Q: What is the target, and where does the binder sit?

A: It is the flagellar protein FliT from Methylobacter, possibly one domain of it. The site is mostly helical, with hydrophobic patches bordered by polar and charged side chains.

Q: The target sequence is: MLNNLQTITVYEHVRTITGQMLEAAHIRDWEQMITLESRCTQYVNLLKTEGSVEPLSGDLRKKKVQLIQDIMKNDRAIRDITHPWMNELSTLINTIGTQHKLELSCAANNNF

The starting design, an 83-residue minibinder, is: DDDEEEDAEREELAEEARGAIKEYKKALKAARRVRASGGDDDDIDEAERELKKAFKELVKEFRKLLRVAGKRMHSVFERQLNR

Folding the sequences together gives this model.
Amino acid sequence: MLNNLQTITVYEHVRTITGQMLEAAHIRDWEQMITLESRCTQYVNLLKTEGSVEPLSGDLRKKKVQLIQDIMKNDRAIRDITHPWMNELSTLINTIGTQHKLELSCAANNNF
Amino acid sequence: DDDEEEDAEREELAEEARGAIKEYKKALKAARRVRASGGDDDDIDEAERELKKAFKELVKEFRKLLRVAGKRMHSVFERQLNR
């Protein structure tokens, strides 16, 4: 079981990872997003099973609330970026010259 | 309960998404090799069909993973906020 300070540290890790996922979404890096999602899930699982249930007050509660709000904001931003991106890519699949267009649309292949 | 089913669903989708990215990378490498080696039009067409198929599957799996993973994470942190 995690204590309150360890639980806050896990929230900080999730905020960092969701921020990195948002960066990956901006550059359309599929592989990095899947990798980061897997790392994020390890921390989310840890919070579900071993996160502190002790009440927080004062500055620690303010920090918890801010961290969680930042995480949820990052998640929403990721979805707002990826939804139109995935629709765009679905349209692209149906056009001629698929390899070239896929490479332009995927950062992992386009940044070299 | 619903949490356990959603946890299992996310794990399965994550494995499927990793498989899809692997197949996409394999298909892309194959398409690049066919073009670089001067493959004929039939070889190029086949490689592009495989690449399109792999990419379509990747988009499908990625969309499902993001939806389920996002919903799951939102539920966890929303409950944390209500404490």

How do they meet?

A: Binder helix 1 runs past target E31, I34, E37 and T41, while helix 2 supplies most of the hydrophobic contact. All structures and binding changes here come from computation, with no measurement to confirm them.

Q: Trial 1 makes R32K in helix 1 and R83Q at the binder's tail. Is it likely to be stickier?

A: No, likely less sticky. R32 forms a salt bridge with target E103, which the shorter lysine only grazes. Position 83 also loses its backbone hydrogen bond to target R61. Either loss could matter.

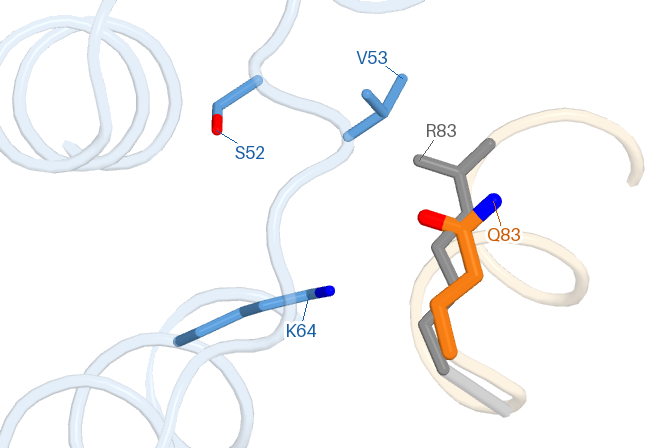
R83Q near target S52, V53 and K64, with the old side chain gray, the new one orange and target residues blue. The close-ups each come from a single predicted structure, whose polar contacts are dashed; a bond that most other predictions lack is treated as absent in the text.

Q: If trial 2's D3Y and A14Y, both in helix 1, were the only differences from the running best, would binding remain the same?

A: No, it is predicted to decrease. Y3 reaches target T49, and Y14 meets target E37, S38 and T41. But binder D7 and R10 lose their salt bridges to target K48 and E37, so the bulky rings may displace more useful contacts.

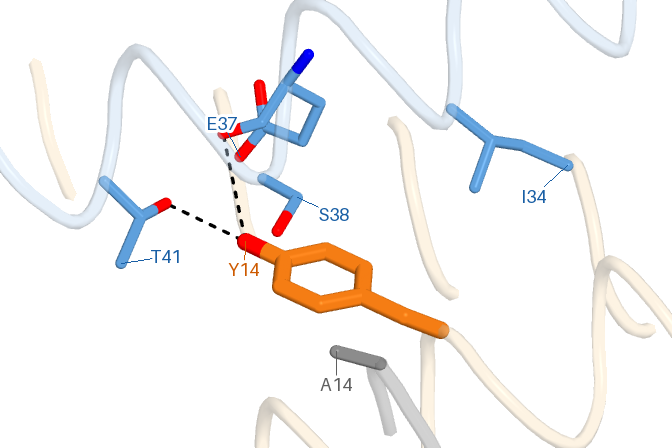
A14Y beside target I34, E37, S38 and T41.

Q: Trial 3 pairs D7K in helix 1 with R72M in helix 2. Statement: this would impair recognition. True?

A: True, in the prediction. Reversing the charge at 7 removes its salt bridge to target K48, though binder E6 takes over. Methionine rests against target V44 and N45 but gives up arginine's hydrogen bond to N45.

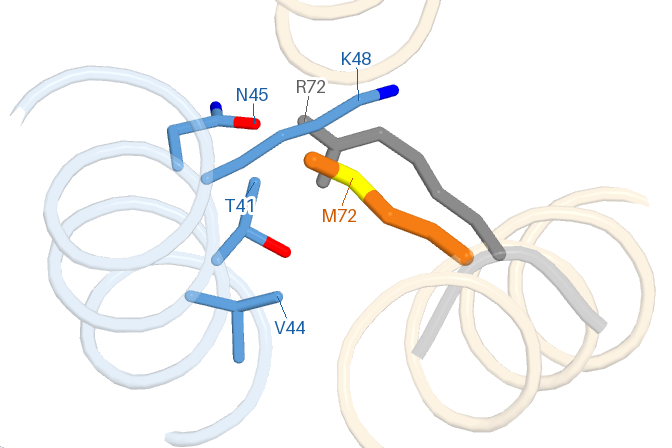
R72M among target T41, V44, N45 and K48.

Q: Is trial 4's variant, R18K in helix 1 with L81A in helix 2, going to bind worse?

A: No, about equally by prediction, so the starting design stays. K18 keeps contact with target I34 but drops the hydrogen bond to S38. Alanine surrenders most of leucine's contact with target V65 and I68, suggesting that this edge is forgiving.

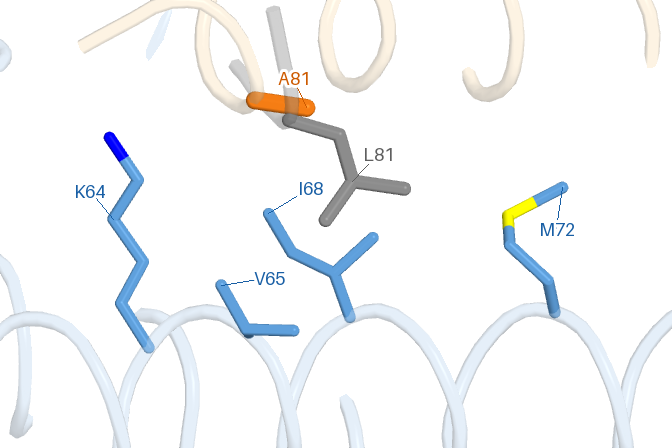
L81A facing target K64, V65, I68 and M72.

Q: Are trial 5's mutations, D7N in helix 1 and M73A in helix 2, likely to make the binder stickier?

A: No, likely less sticky. N7 trades the salt bridge with target K48 for a hydrogen bond to N45. Alanine still touches target D75 but cannot reach T18 as methionine does, perhaps leaving a gap.

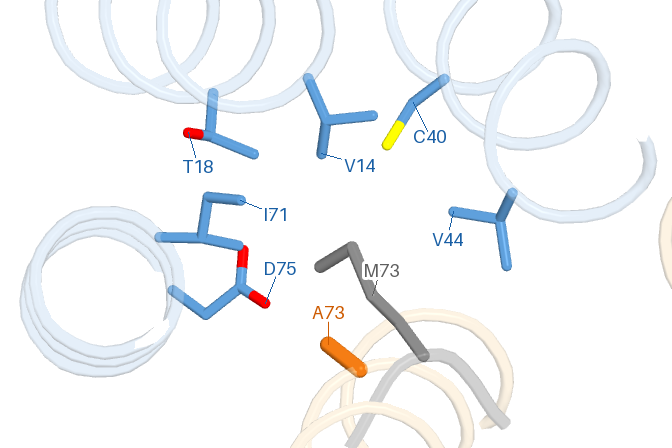
M73A amid target T18, V44, I71 and D75.

Q: With only trial 6's G70S and F77I changed, both in helix 2, would binding remain the same?

A: No, it is predicted to increase, and this becomes the running best. Serine adds a hydroxyl that glycine lacks and hydrogen-bonds to target D75, as binder H74 now does too. Isoleucine touches less of the pocket than phenylalanine but retains target Y11, I68, I71 and M72. The new polar bonds may explain the gain, though neither mutation is isolated.

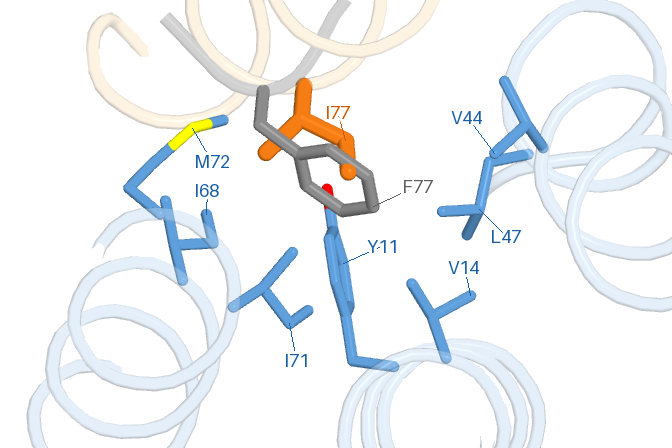
F77I in the pocket of target Y11, I68, I71 and M72.

Q: Trial 7 combines R10D in helix 1 with D45F in helix 2. Would it impair recognition?

A: Yes, modelled recognition suffers. R10 pairs with target E37 and hydrogen-bonds to T41. Aspartate loses both and brings negative charge near the glutamate, a plausible cause. Position 45 has no lasting target contact before or after.

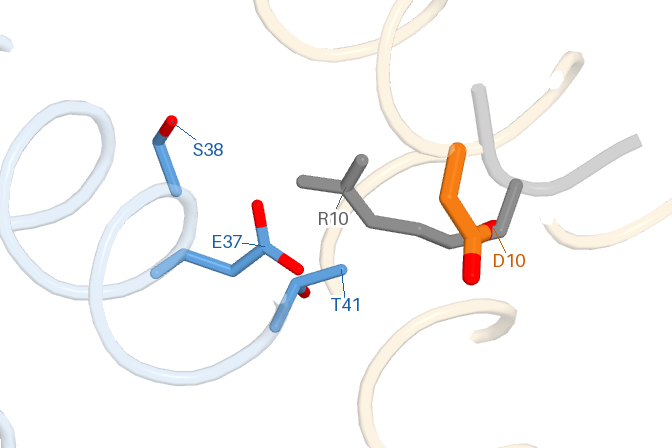
R10D near target E37, S38 and T41.

Q: Is trial 8's variant, D45I and Q80K in helix 2, going to bind worse?

A: No, it is expected to bind about equally, and is not kept. Position 45 again stays clear of the target. K80 preserves glutamine's contacts with target Y11 and K64 and adds a hydrogen bond to the L47 backbone, without evident benefit.

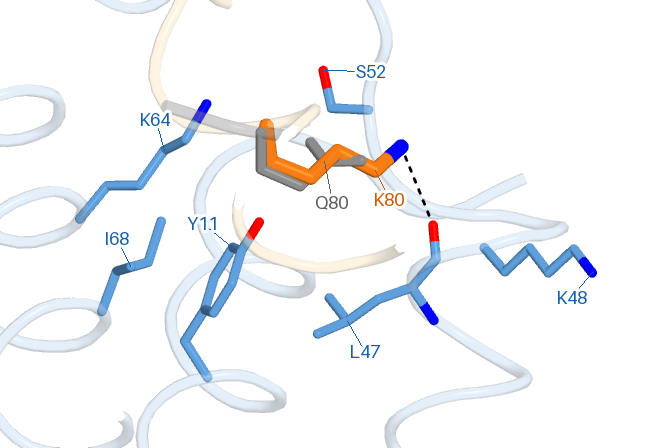
Q80K beside target Y11, L47 and K64.

Q: Trial 9 makes E11Y in helix 1 and I77F in helix 2. Is it likely to be stickier?

A: No, likely less sticky. Tyrosine hydrogen-bonds to target N45, which glutamate only brushes, and phenylalanine regains target V14, V44 and L47. Meanwhile binder L66 and M73 lose contact with target M33 and V44, so local gains may cost fit elsewhere.

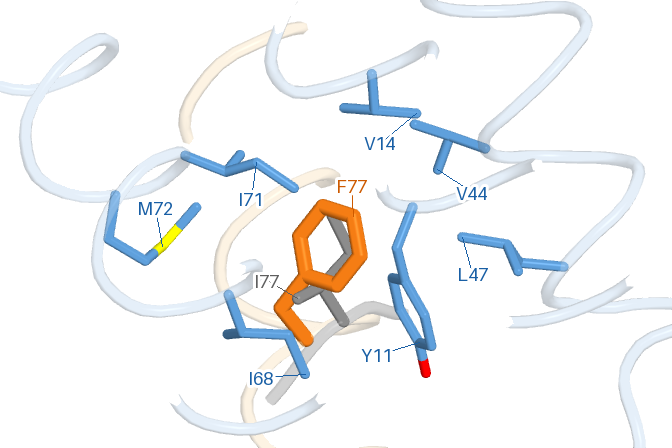
I77F among target Y11, V14, V44 and L47.

Q: If trial 10's A14R in helix 1 and I44F in helix 2 were the only differences, would binding hold steady?

A: No, computed binding increases, making this the running best. Neither old residue has a stable target contact. R14 lies along target I34 and S38 and takes over the E37 salt bridge from binder R10, while F44 reaches target I96 and G97. Both suit their surroundings, but the binder also shifts position, so the credit cannot be divided.

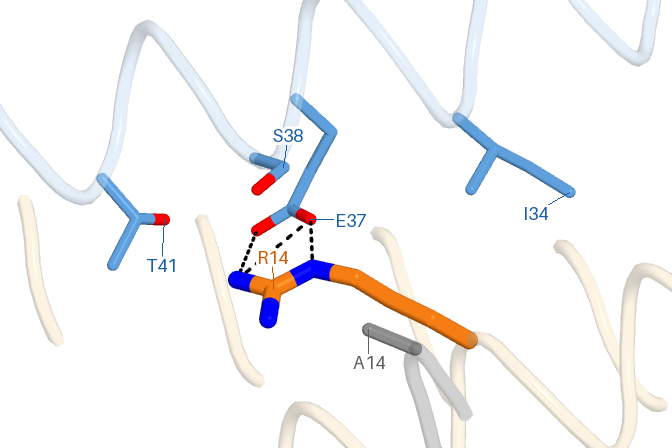
A14R alongside target I34, E37, S38 and T41.

Q: Trial 11 makes H74I and L81K in helix 2. Statement: recognition would be impaired. True?

A: Not true; predicted recognition stays steady, and the running best stands. I74 touches target D75 without histidine's hydrogen bond, and K81 keeps target I68 but loses V65. Binder R10 regains its bridge to target E37, possibly compensating.

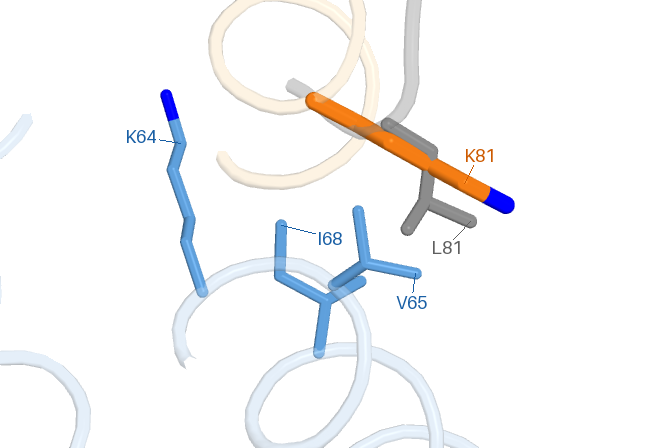
L81K next to target K64, V65 and I68.

Q: Is trial 12's variant, R35A in helix 1 with R63P in helix 2, going to bind worse?

A: Yes, worse by prediction. Position 35 only skims the target either way. Proline touches target M86 but loses arginine's hydrogen bond to T82. It also lacks the backbone NH a helix needs, making it the likelier cause.

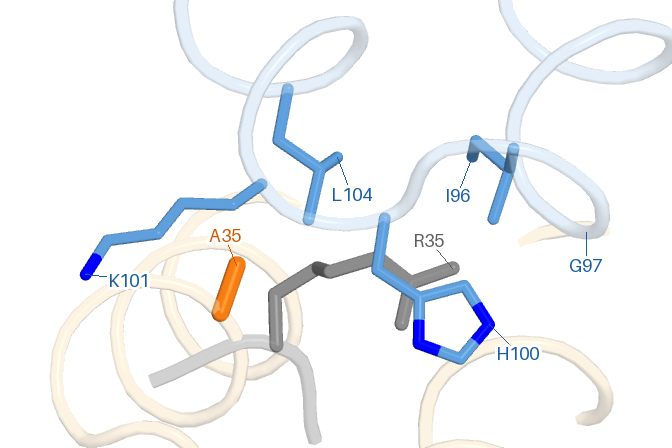
R35A near target I96, G97 and H100.

Q: Are trial 13's I21F in helix 1 and M73H in helix 2 likely to make the binder stickier?

A: No, likely far less sticky. I21 sits against target W30 and E31, and M73 against target I71, M72 and D75. Rigid rings may fit poorly there, but the variant's placement is too uncertain to describe its contacts.

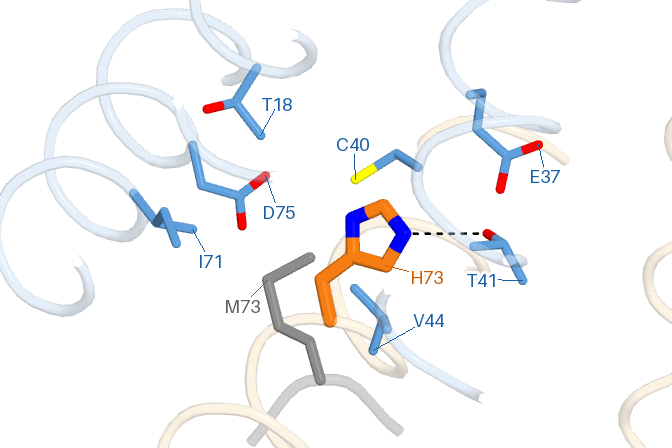
M73H with target T18, V44, I71 and D75.

Q: Would binding remain the same with just trial 14's G39A, in the connecting loop, and D41E, in helix 2?

A: Yes, it is predicted to stay about the same, and neither is kept. Both positions lack persistent target contact before and after, which probably explains it.

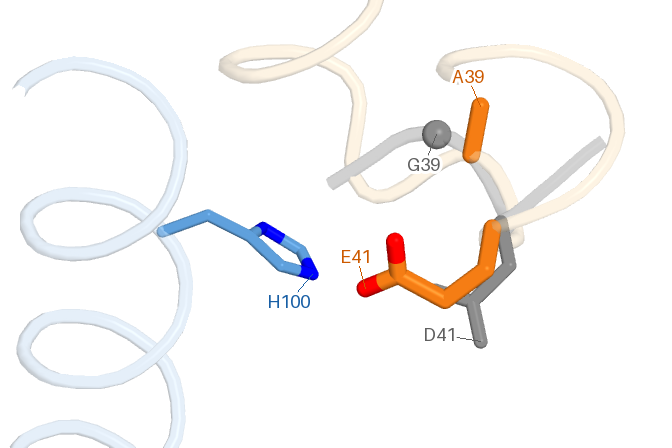
D41E and G39A, shown with target H100.

Q: Trial 15 makes A17R and A31F in helix 1. Would it impair recognition?

A: Yes, severely, in the prediction. A17 nestles against target I34. Arginine instead pairs with target E37, while binder R14 loses both I34 and E37. F31 gains a contact with target Q99, and the binder shifts. The added bulk may prevent helix 1 from seating closely.

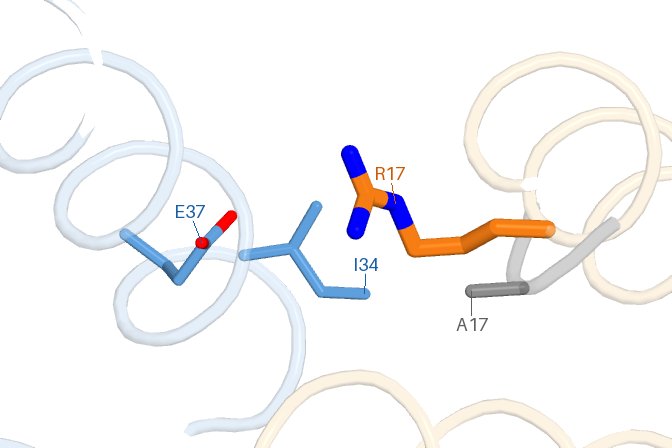
A17R beside target I34 and E37.

Q: Is trial 16's variant, D7K and R10N in helix 1, going to bind worse?

A: No, about equally as modelled, and it is not kept. Position 7 loses its hydrogen bond to target N45, and position 10 most of its contact with T41. Unlike in trials 3 and 7, neither starts with a salt bridge, which may explain the tolerance.

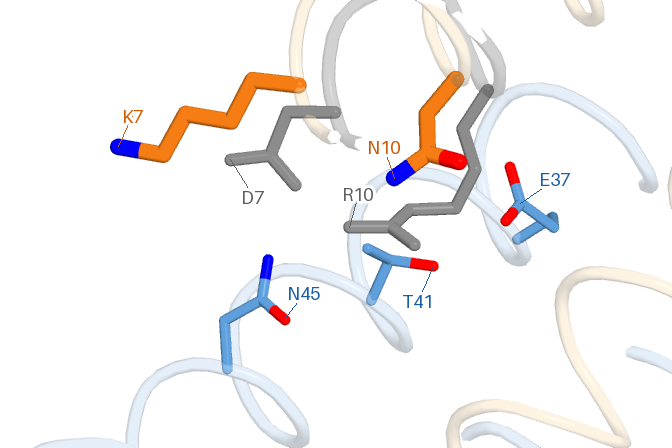
R10N and D7K near target E37, T41 and N45.

Q: Is trial 17, R35A in helix 1 with I77F in helix 2, likely to be stickier?

A: No, likely unchanged, so the running best stays. A35 now touches target H100. F77 keeps target Y11, I68 and M72, exchanging L47 for I71. Both mutations appear tolerable here, hinting that their partners caused the declines in trials 9 and 12.

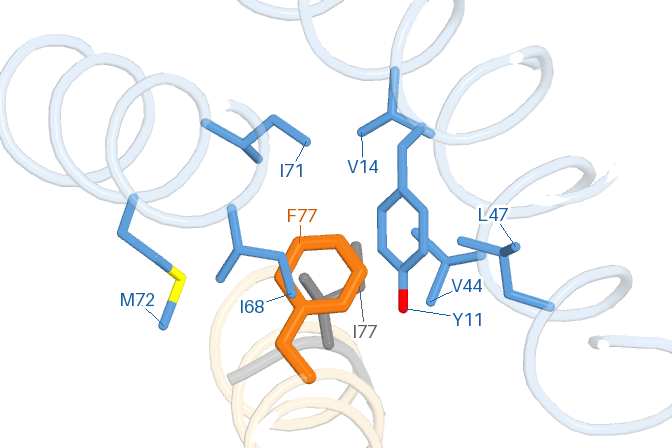
I77F facing target Y11, L47, I68, I71 and M72.

Q: Which design is best overall?

A: Trial 10's, carrying A14R, I44F, G70S and F77I. It is predicted to bind better than the start, with a confidently modelled interface.

Its sequence is: DDDEEEDAEREELREEARGAIKEYKKALKAARRVRASGGDDDDFDEAERELKKAFKELVKEFRKLLRVASKRMHSVIERQLNR

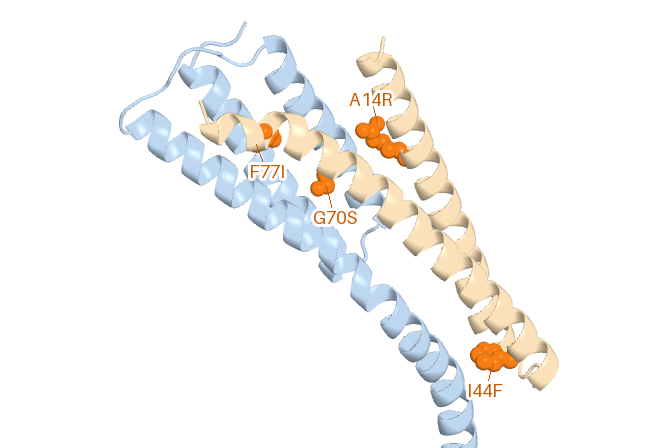
The final complex, with the target pale blue, the binder pale orange and side chains that differ from the start as orange spheres.

Q: What does this target want from a binder?

A: The predictions favor a hydrophobic core. Binder F55, L58, V59 and F62, never mutated here, cover target W30, M33, W85, M86 and L89, and F44 extends the contact to target I96. Isoleucine or phenylalanine at 77 suits the pocket around target Y11 and I68. Around that core, they favor arginine at 14 for target E37 and serine at 70 for target D75.

They also favor keeping small A17, aliphatic I21 and flexible M73, and avoiding proline at 63 or an acid at 10. Binder positions 39, 41, 45 and 81 look permissive. Since all mutations come in pairs, these individual preferences remain inferences.